The surface this antibody covers, on the cytochrome c domain of nitrite reductase from Paracoccus pantotrophus, is part helix and part loop. The helices display leucines, aromatic rings and a pair of aspartates. Beside them, one loop carries a lysine, and another runs through glycine, serine, proline and alanine, whose small side chains leave the backbone accessible.

Target sequence: ALSDAQYNEANKIYFERCAGCHGVLRKGATGKALTPDLTRDLGFDYLQSFITYGSPAGMPNWGTSGELSAEQVDLMANYLLLDPAA

Starting antibody Fv, with heavy (HC) and light (LC) variable domains: VH: QVQLVESGGGVVRPGRSLRLSCAASGFTSSDYGMNWVRQAPGKGLEWVAYIKYDGSKKYYRDSVKGRFTISRDDSKNTLYLQMNSLRTEDTAVYYCARDDDDDYAELLGAILMDVWGLGTTVTVSS VL: DIVMTQSPLSLSVTPGEPASISCRSSQSQLPPIFQKYFDWYLQKPGHSPQLLIYLASKRASGVPDRFSGSGSGTEYTLKISRVEAEDVGVYYCMQQRPGSLTFGQGTKLEIK

This is the structural model for those sequences.
Amino acid sequence: ALSDAQYNEANKIYFERCAGCHGVLRKGATGKALTPDLTRDLGFDYLQSFITYGSPAGMPNWGTSGELSAEQVDLMANYLLLDPAA
Amino acid sequence: QVQLVESGGGVVRPGRSLRLSCAASGFTSSDYGMNWVRQAPGKGLEWVAYIKYDGSKKYYRDSVKGRFTISRDDSKNTLYLQMNSLRTEDTAVYYCARDDDDDYAELLGAILMDVWGLGTTVTVSS
Amino acid sequence: DIVMTQSPLSLSVTPGEPASISCRSSQSQLPPIFQKYFDWYLQKPGHSPQLLIYLASKRASGVPDRFSGSGSGTEYTLKISRVEAEDVGVYYCMQQRPGSLTFGQGTKLEIK
């Protein structure tokens, strides 16, 4: 669970960095959808790893690039497991 | 019918350049990531480069970084490999290969090289 | 960079008998989820490579169920439960990770 402050920070990061590819409602755009049914199937460990390292097919490596801290990566992984527009 | 056809191979001296082309047919190339993979005579497979479906990411094996450039022109359904400063070690058959859009693999961001061309031969010798 | 080591490098099998090929990655530092990004390719004589197994254990479209993949960590195995004449060729493992793909050196399978 995220506090209100954590949720607001995560939501800001999502719109600034992720929404261009994944969509404001997380239904996809140039990148894959990040709807709760998909993100919960993947789970926290996959989300954390993808945000940190990227993926072989080309998801950006937000963590290892230094663009997000380890704490921000964990925050985003937890955020993506929640329903959007909460 | 889905098909990839490479061209542009040949015999060149070290230090020279070649541009390989890979013509795609039977599918919409802008939906797929693409790879170059090479195979030296009598040797195994060696991945060379990858380009994301929208061109936003390009990856190279370390030994070709700075010398080779992968690119795509989806209006012509064509993948390219610009090879500069060629070395004898670059001698190989060069294949292009399509990254399949299997739903499960795509969700996990995996590369599946499901369609390959027949290859074009590059020989770098004095 | 990582090295993928296949064993054996050559294999001669009687039709109908099982075969097993192993592959070990030198990369033990890969995050656990990317360890299973491990694939198998077959190059039949005179042909381009073809995908057999992806994500350690999933069969590509059209691949017979006598082919199976398994493994974890840095070591993975391709098994053929009953070798057929059409299975002749060179088998390559491959590990993929963000920014890089690496093939093994190949295992040649022949029929006795």

Every structure and every change in binding described here comes from a computational model that judges predicted interfaces, and none is measured. Numbering is sequential along each chain, and antibody residues are marked HC or LC. Each variant is built on the template, meaning the best design so far.

The first variant puts leucine in place of HC Glu106, in CDR-H3, and is predicted to impair binding. The glutamate lies against target Lys32 and forms a salt bridge with it. Leucine cannot pair with a charge, which may be why the model finds no reliable placement for this antibody. The starting design remains the template.

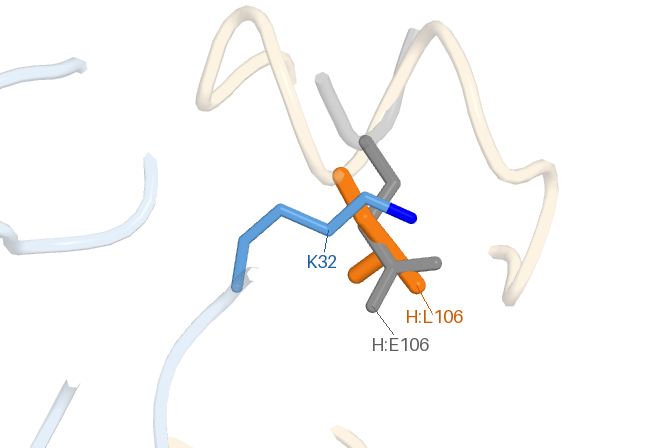
Leucine in place of HC Glu106 near target Lys32, with the old side chain gray, the new one orange and the target blue. These views use one predicted model apiece and draw its polar contacts as dashes; a bond that most other predictions lack is treated as absent in the text.

Phenylalanine in place of HC Leu107, together with isoleucine in place of LC Pro32 in CDR-L1, is expected to enhance affinity. The leucine touches target Leu38 and Leu42; the larger ring keeps both and reaches Leu34 and Thr39. Where the proline has no stable contact, isoleucine rests on target Asp45, Tyr46 and Ser49. Both mutations plausibly bury more of the helical surface, so neither gets sole credit.

Elsewhere, HC Tyr104 gains contacts with target Leu38 and Asp41, and the backbone of LC Ile33 hydrogen-bonds to target Ser49, while CDR-H2 gives up contacts with target Ala57 and Gly58. Both mutations enter the template.

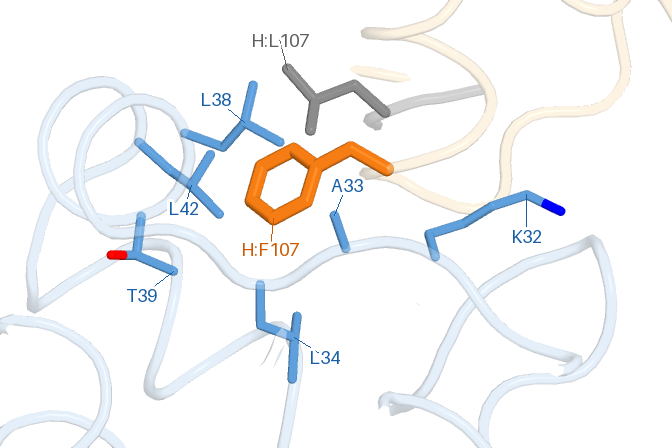
Phenylalanine in place of HC Leu107, among target Leu34, Leu38, Thr39 and Leu42.

Histidine in place of HC Gly109, combined with leucine in place of LC Pro98 in CDR-L3, is predicted to be very harmful. In the template, the glycine makes a backbone-to-backbone hydrogen bond with target Ala57, and the proline sits against target Ser55 and Pro56. The variant has no dependable pose. Such a close approach to the loop may leave little room for larger side chains, though either mutation could be responsible.

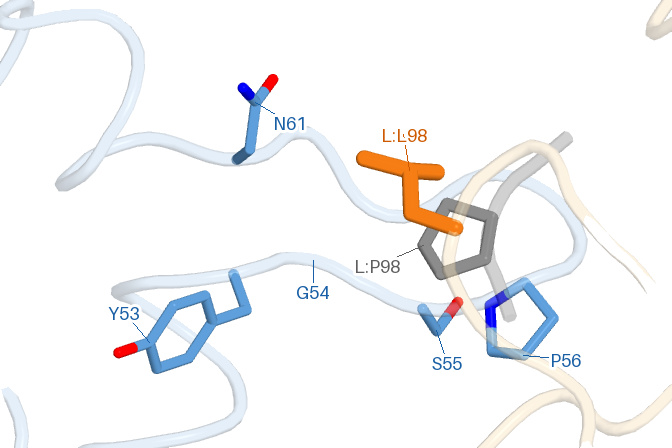
Leucine in place of LC Pro98, beside target Gly54, Ser55 and Pro56.

With methionine in place of HC Gly109 and glutamine in place of LC Ile33, affinity is expected to fall sharply. The isoleucine lies against target Tyr46, Ser49 and Phe50, a largely aromatic patch that probably suits a hydrocarbon better than a polar amide. Methionine may also crowd the backbone bond to target Ala57. The modelled complex is too uncertain to separate these explanations, and the template stands.

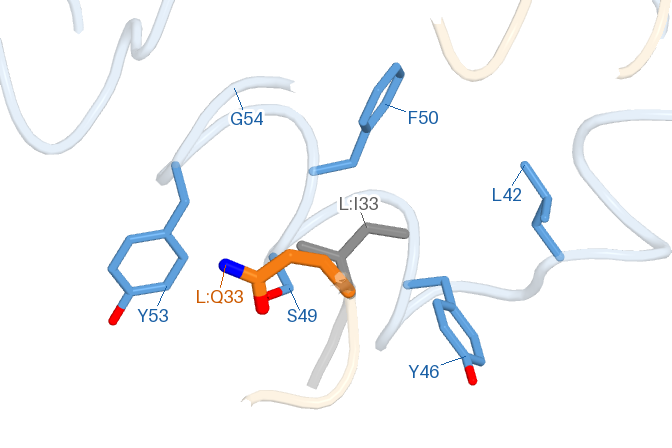
Glutamine in place of LC Ile33, near target Tyr46, Ser49 and Phe50.

Putting leucine back in place of HC Phe107 is predicted to impair binding severely. The ring spans target Leu34, Leu38, Thr39 and Leu42, and without it the antibody cannot be placed with confidence. This single mutation shows that the template depends on the phenylalanine. The contacts do not explain the size of the loss, since the starting design docks with leucine here.

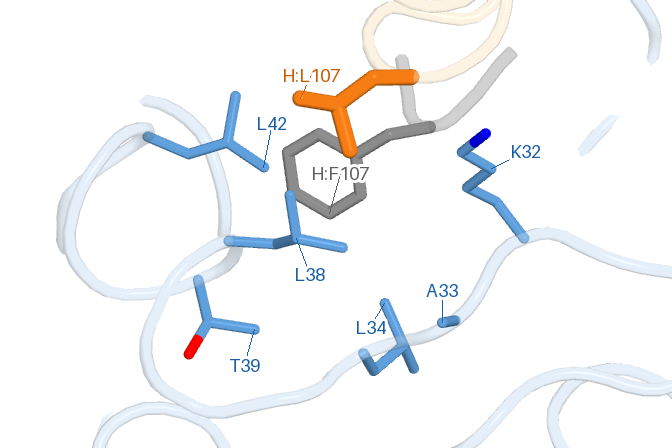
Leucine in place of HC Phe107, facing target Leu34, Leu38, Thr39 and Leu42.

A variant with leucine in place of HC Tyr104 and alanine in place of HC Glu106 is expected to reduce affinity greatly. The tyrosine leans on target Leu38 and hydrogen-bonds to Asp41, while the glutamate lies along target Lys32. No convincing pose emerges, perhaps because neither replacement offers a polar group to these charged target residues. Both mutations are dropped.

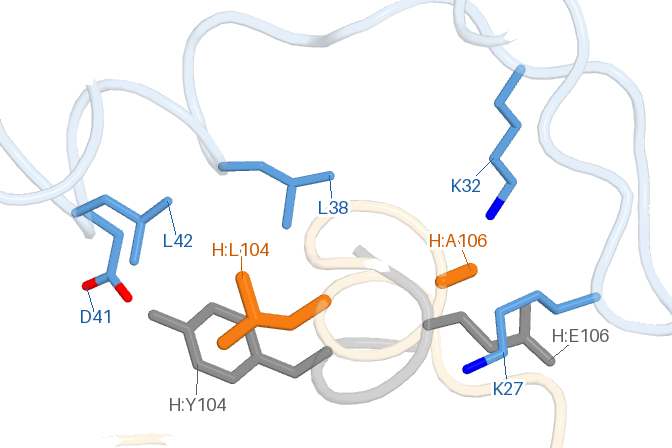
Leucine in place of HC Tyr104 and alanine in place of HC Glu106, with target Lys32, Leu38 and Asp41.

Histidine in place of HC Leu108 and tyrosine in place of HC Ile111, both in CDR-H3, are together predicted to be very harmful. The leucine covers target Leu42, and the isoleucine covers target Pro56 and Ala57. These nonpolar contacts may be poorly served by rigid, more polar rings, but the new arrangement is too uncertain to show which mutation matters more.

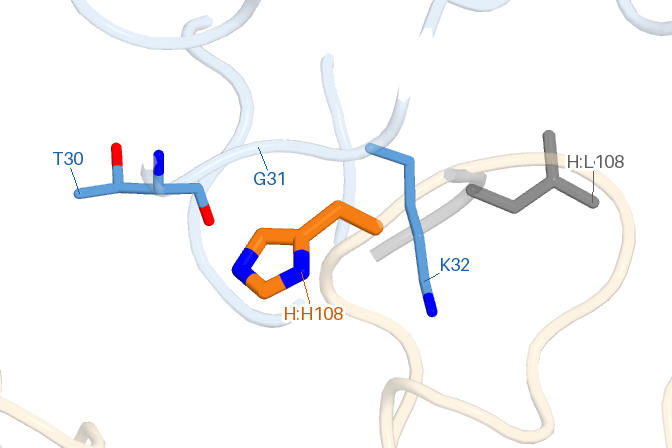
Histidine in place of HC Leu108, with the old binder laid onto the new pose near target Thr30, Gly31 and Lys32.

Tyrosine in place of HC Phe107 is expected to reduce affinity steeply. The mutation adds only a hydroxyl to the ring that sits among target Leu34, Leu38 and Leu42, yet the model no longer settles on a binding mode. A likely reason is that this hydrophobic patch lacks the space or the hydrogen-bonding partner that a buried hydroxyl needs. Phenylalanine stays.

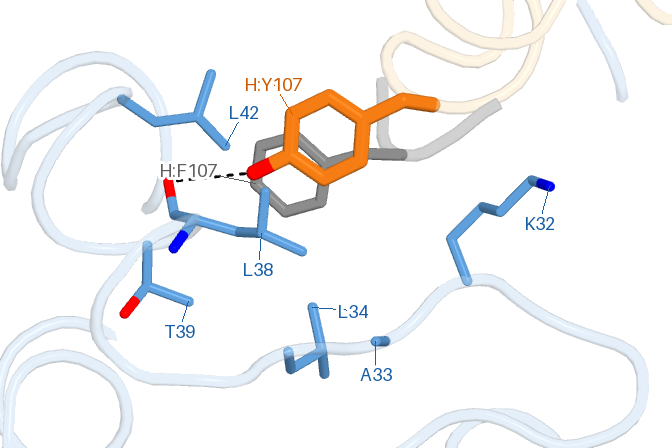
Tyrosine in place of HC Phe107, among target Leu34, Leu38, Thr39 and Leu42.

In CDR-L1, tryptophan in place of LC Phe34 is predicted to improve binding. Either ring rests on target Tyr53, but tryptophan also hydrogen-bonds to the backbone of target Gly54, and nearby LC Tyr37 gains contact with target Ser55. The indole NH is a donor that phenylalanine lacks, so the gain plausibly comes from adding a polar bond while preserving aromatic packing. The tryptophan is carried forward.

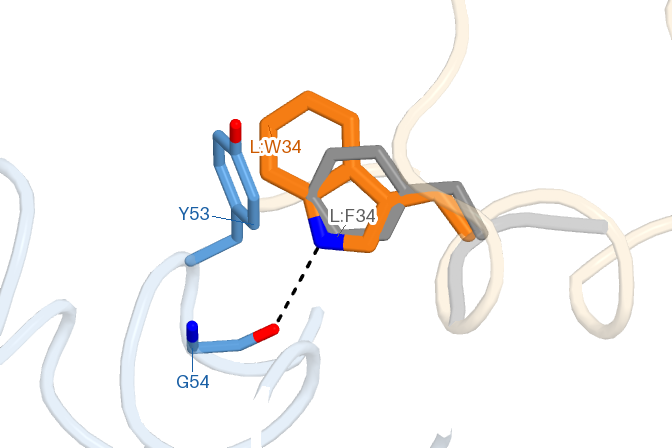
Tryptophan in place of LC Phe34, beside target Tyr53 and Gly54.

Arginine in place of HC Lys57 in CDR-H2, paired with leucine in place of LC Lys36 in CDR-L1, is predicted to be slightly helpful. The HC lysine only grazes target Gly58, whereas the longer arginine hydrogen-bonds to its backbone. The LC lysine touches target Leu42 and Tyr46; leucine keeps only Tyr46, and LC Ile33 loses its own contact with that ring. This mix of gains and losses fits a small benefit that cannot be assigned to either mutation alone. Both join the template.

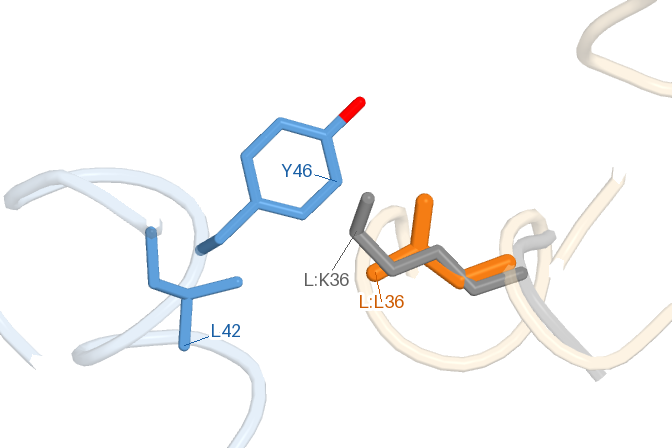
Leucine in place of LC Lys36, near target Leu42 and Tyr46.

Phenylalanine in place of HC Ser29 in CDR-H1 and valine in place of HC Leu112 in CDR-H3 are predicted to be harmless, with no clear benefit. Neither position engages the target consistently, before or after, which probably explains the tolerance. HC Phe107 slips away from target Lys32, and HC Ile111 from target Ala57, at no evident cost. The template is unchanged.

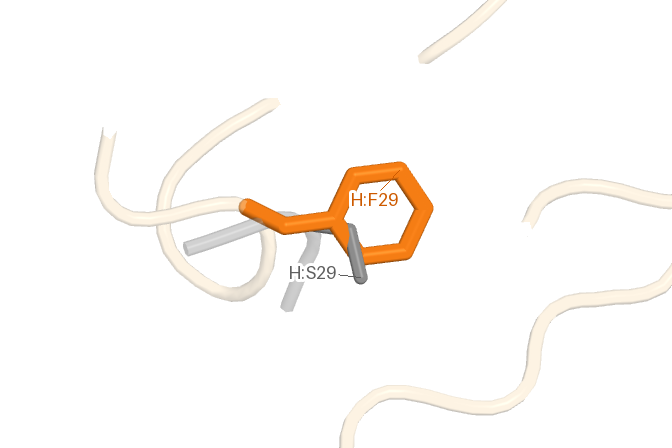
Phenylalanine in place of HC Ser29, with no target residue close enough to be drawn.

Combining leucine in place of HC Glu106 with phenylalanine in place of LC Trp34 is expected to reduce affinity. Leucine still touches target Lys32 but cannot complement its charge. Phenylalanine still meets target Tyr53 but loses the bond to Gly54. Packing on target Asp41, Ser55 and Pro56 also thins elsewhere. Each replacement has fared worse in a single comparison, so both probably contribute, and neither is kept.

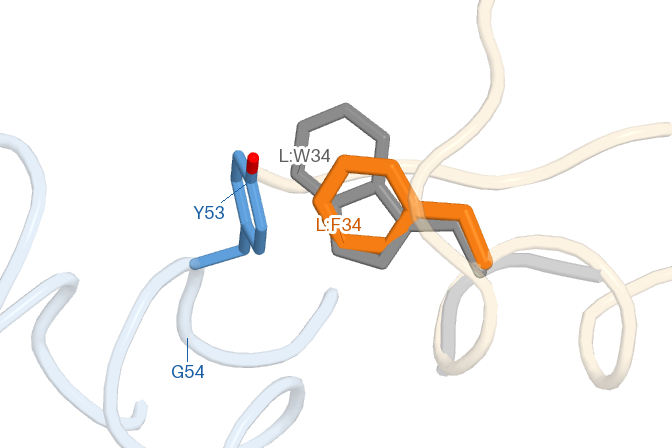
Phenylalanine in place of LC Trp34, beside target Tyr53 and Gly54.

Valine in place of LC Leu36 is predicted to impair binding. Leucine sits against target Tyr46, which the shorter valine scarcely reaches. LC Ile33 regains its contact with that ring, while HC Tyr104 loses its packing against target Asp41. Reach appears to matter here as well as hydrophobicity, and the template keeps leucine.

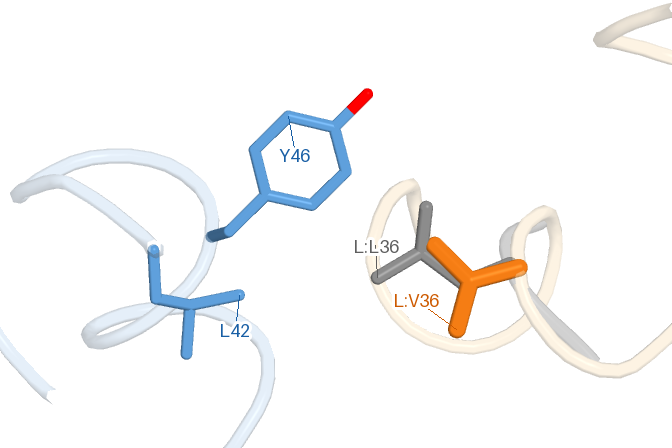
Valine in place of LC Leu36, near target Leu42 and Tyr46.

On the present template, leucine in place of HC Phe107 is predicted to be harmful. The ring touches target Lys32, Leu34, Leu38, Thr39 and Leu42, whereas leucine holds only Leu34 and Leu38. HC Tyr53 also loses its hydrogen bond to the backbone of target Thr30, and HC Tyr104 its packing on target Asp41. The ring, which is retained, may therefore both fill the patch and steady neighboring contacts.

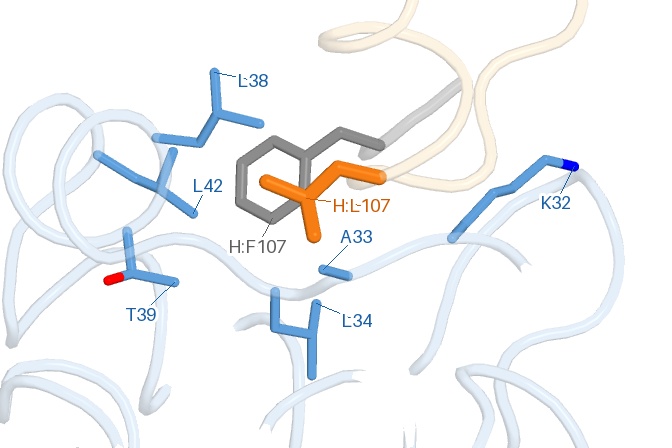
Leucine in place of HC Phe107, with target Lys32, Leu34, Leu38, Thr39 and Leu42.

Lysine in place of HC Tyr104, along with tyrosine in place of LC Pro98, is expected to reduce affinity. Lysine forms a salt bridge with target Asp41 but gives up the ring's packing on Leu38 and Asp41. The new LC tyrosine keeps target Ser55, leaves Pro56, and extends to Gly54, Met59, Pro60 and Asn61. HC Tyr50 gains target Ala57, while HC Phe107 loses target Lys32 and Thr39. The new contacts apparently fail to repay those they displace, and the pair is set aside.

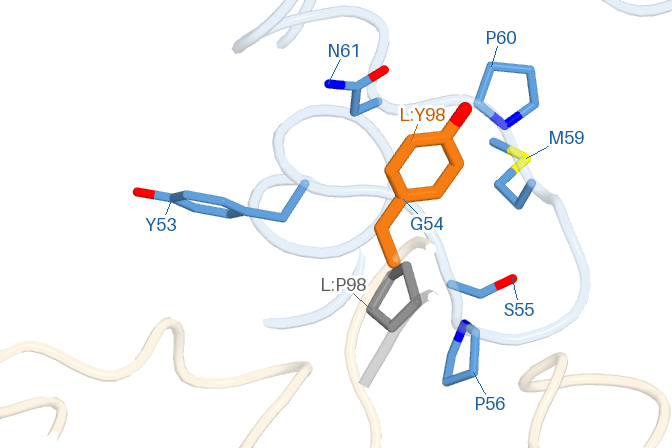
Tyrosine in place of LC Pro98, near target Ser55, Pro56, Met59, Pro60 and Asn61.

Leucines in place of both HC Tyr104 and HC Phe107 are predicted to impair binding greatly. HC Leu104 loses target Leu38 and the hydrogen bond to Asp41, and merely brushes Leu42. HC Leu107 retains only target Leu38 and Leu42. The penalty exceeds that of changing HC Phe107 alone on this template, which suggests that the tyrosine makes its own contribution.

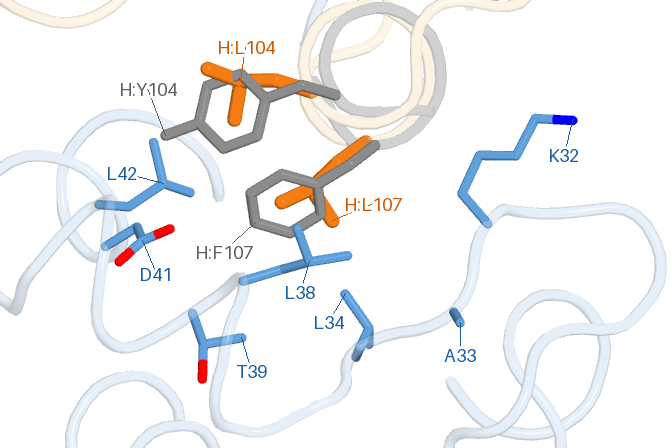
Leucines in place of HC Tyr104 and HC Phe107, facing target Leu34, Leu38, Asp41 and Leu42.

With isoleucines in place of HC Gly109 and LC Tyr37, a large drop in affinity is expected. Both original residues grip the same target loop, the glycine through its backbone bond to Ala57 and the tyrosine by covering Ser55 and Pro56. The variant yields no trustworthy complex. Crowding at the glycine and loss of the ring are both plausible causes, and neither mutation is kept.

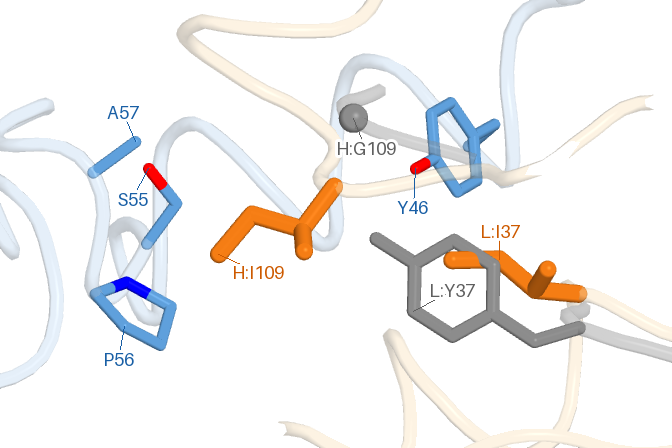
Isoleucines in place of HC Gly109 and LC Tyr37, with the old binder laid onto the new pose near target Ser55, Pro56 and Ala57.

The best design overall carries HC Arg57 and Phe107 with LC Ile32, Trp34 and Leu36. It is predicted to bind far better than the starting antibody, with moderate confidence in the modelled interface.

Its sequence: VH: QVQLVESGGGVVRPGRSLRLSCAASGFTSSDYGMNWVRQAPGKGLEWVAYIKYDGSRKYYRDSVKGRFTISRDDSKNTLYLQMNSLRTEDTAVYYCARDDDDDYAEFLGAILMDVWGLGTTVTVSS VL: DIVMTQSPLSLSVTPGEPASISCRSSQSQLPIIWQLYFDWYLQKPGHSPQLLIYLASKRASGVPDRFSGSGSGTEYTLKISRVEAEDVGVYYCMQQRPGSLTFGQGTKLEIK

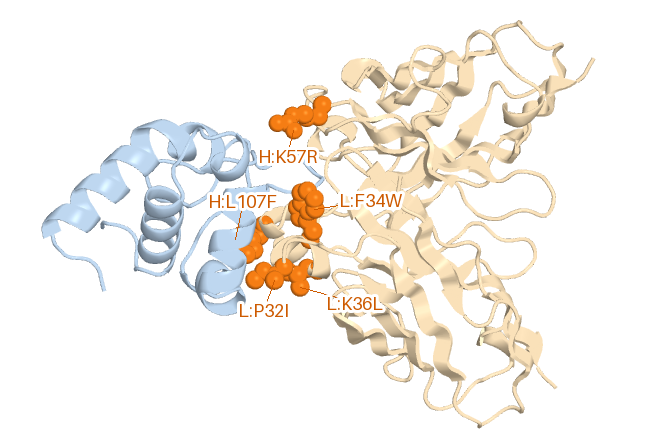
The whole final complex, with the target pale blue, the binder pale orange and side chains that differ from the start as orange spheres.

Against this target, the predictions favor well-fitted hydrophobic side chains on the helices. The clearest case is phenylalanine at HC 107, over target Leu34, Leu38 and Leu42. Isoleucines at LC 32 and 33 and leucine at LC 36 cover the region around target Tyr46 and Ser49. Near the target's charges, the preferred residues combine packing with polarity: tyrosine at HC 104 for Asp41, and glutamate at HC 106 for Lys32.

Along the target loop from Gly54 to Gly58, the predictions favor hydrogen bonds to the backbone, from tryptophan at LC 34, glycine at HC 109 and, less certainly, arginine at HC 57. HC Ile111, LC Tyr37 and LC Pro98 supply the packing around target Pro56.

The predictions argue against shrinking HC Phe107 or giving it a hydroxyl, shortening LC Leu36, and making HC Glu106 nonpolar. Adding a side chain at HC Gly109 also looks unfavorable, although that evidence comes only from paired mutations. Extra contacts are not expected to help reliably when they come at the expense of these central ones.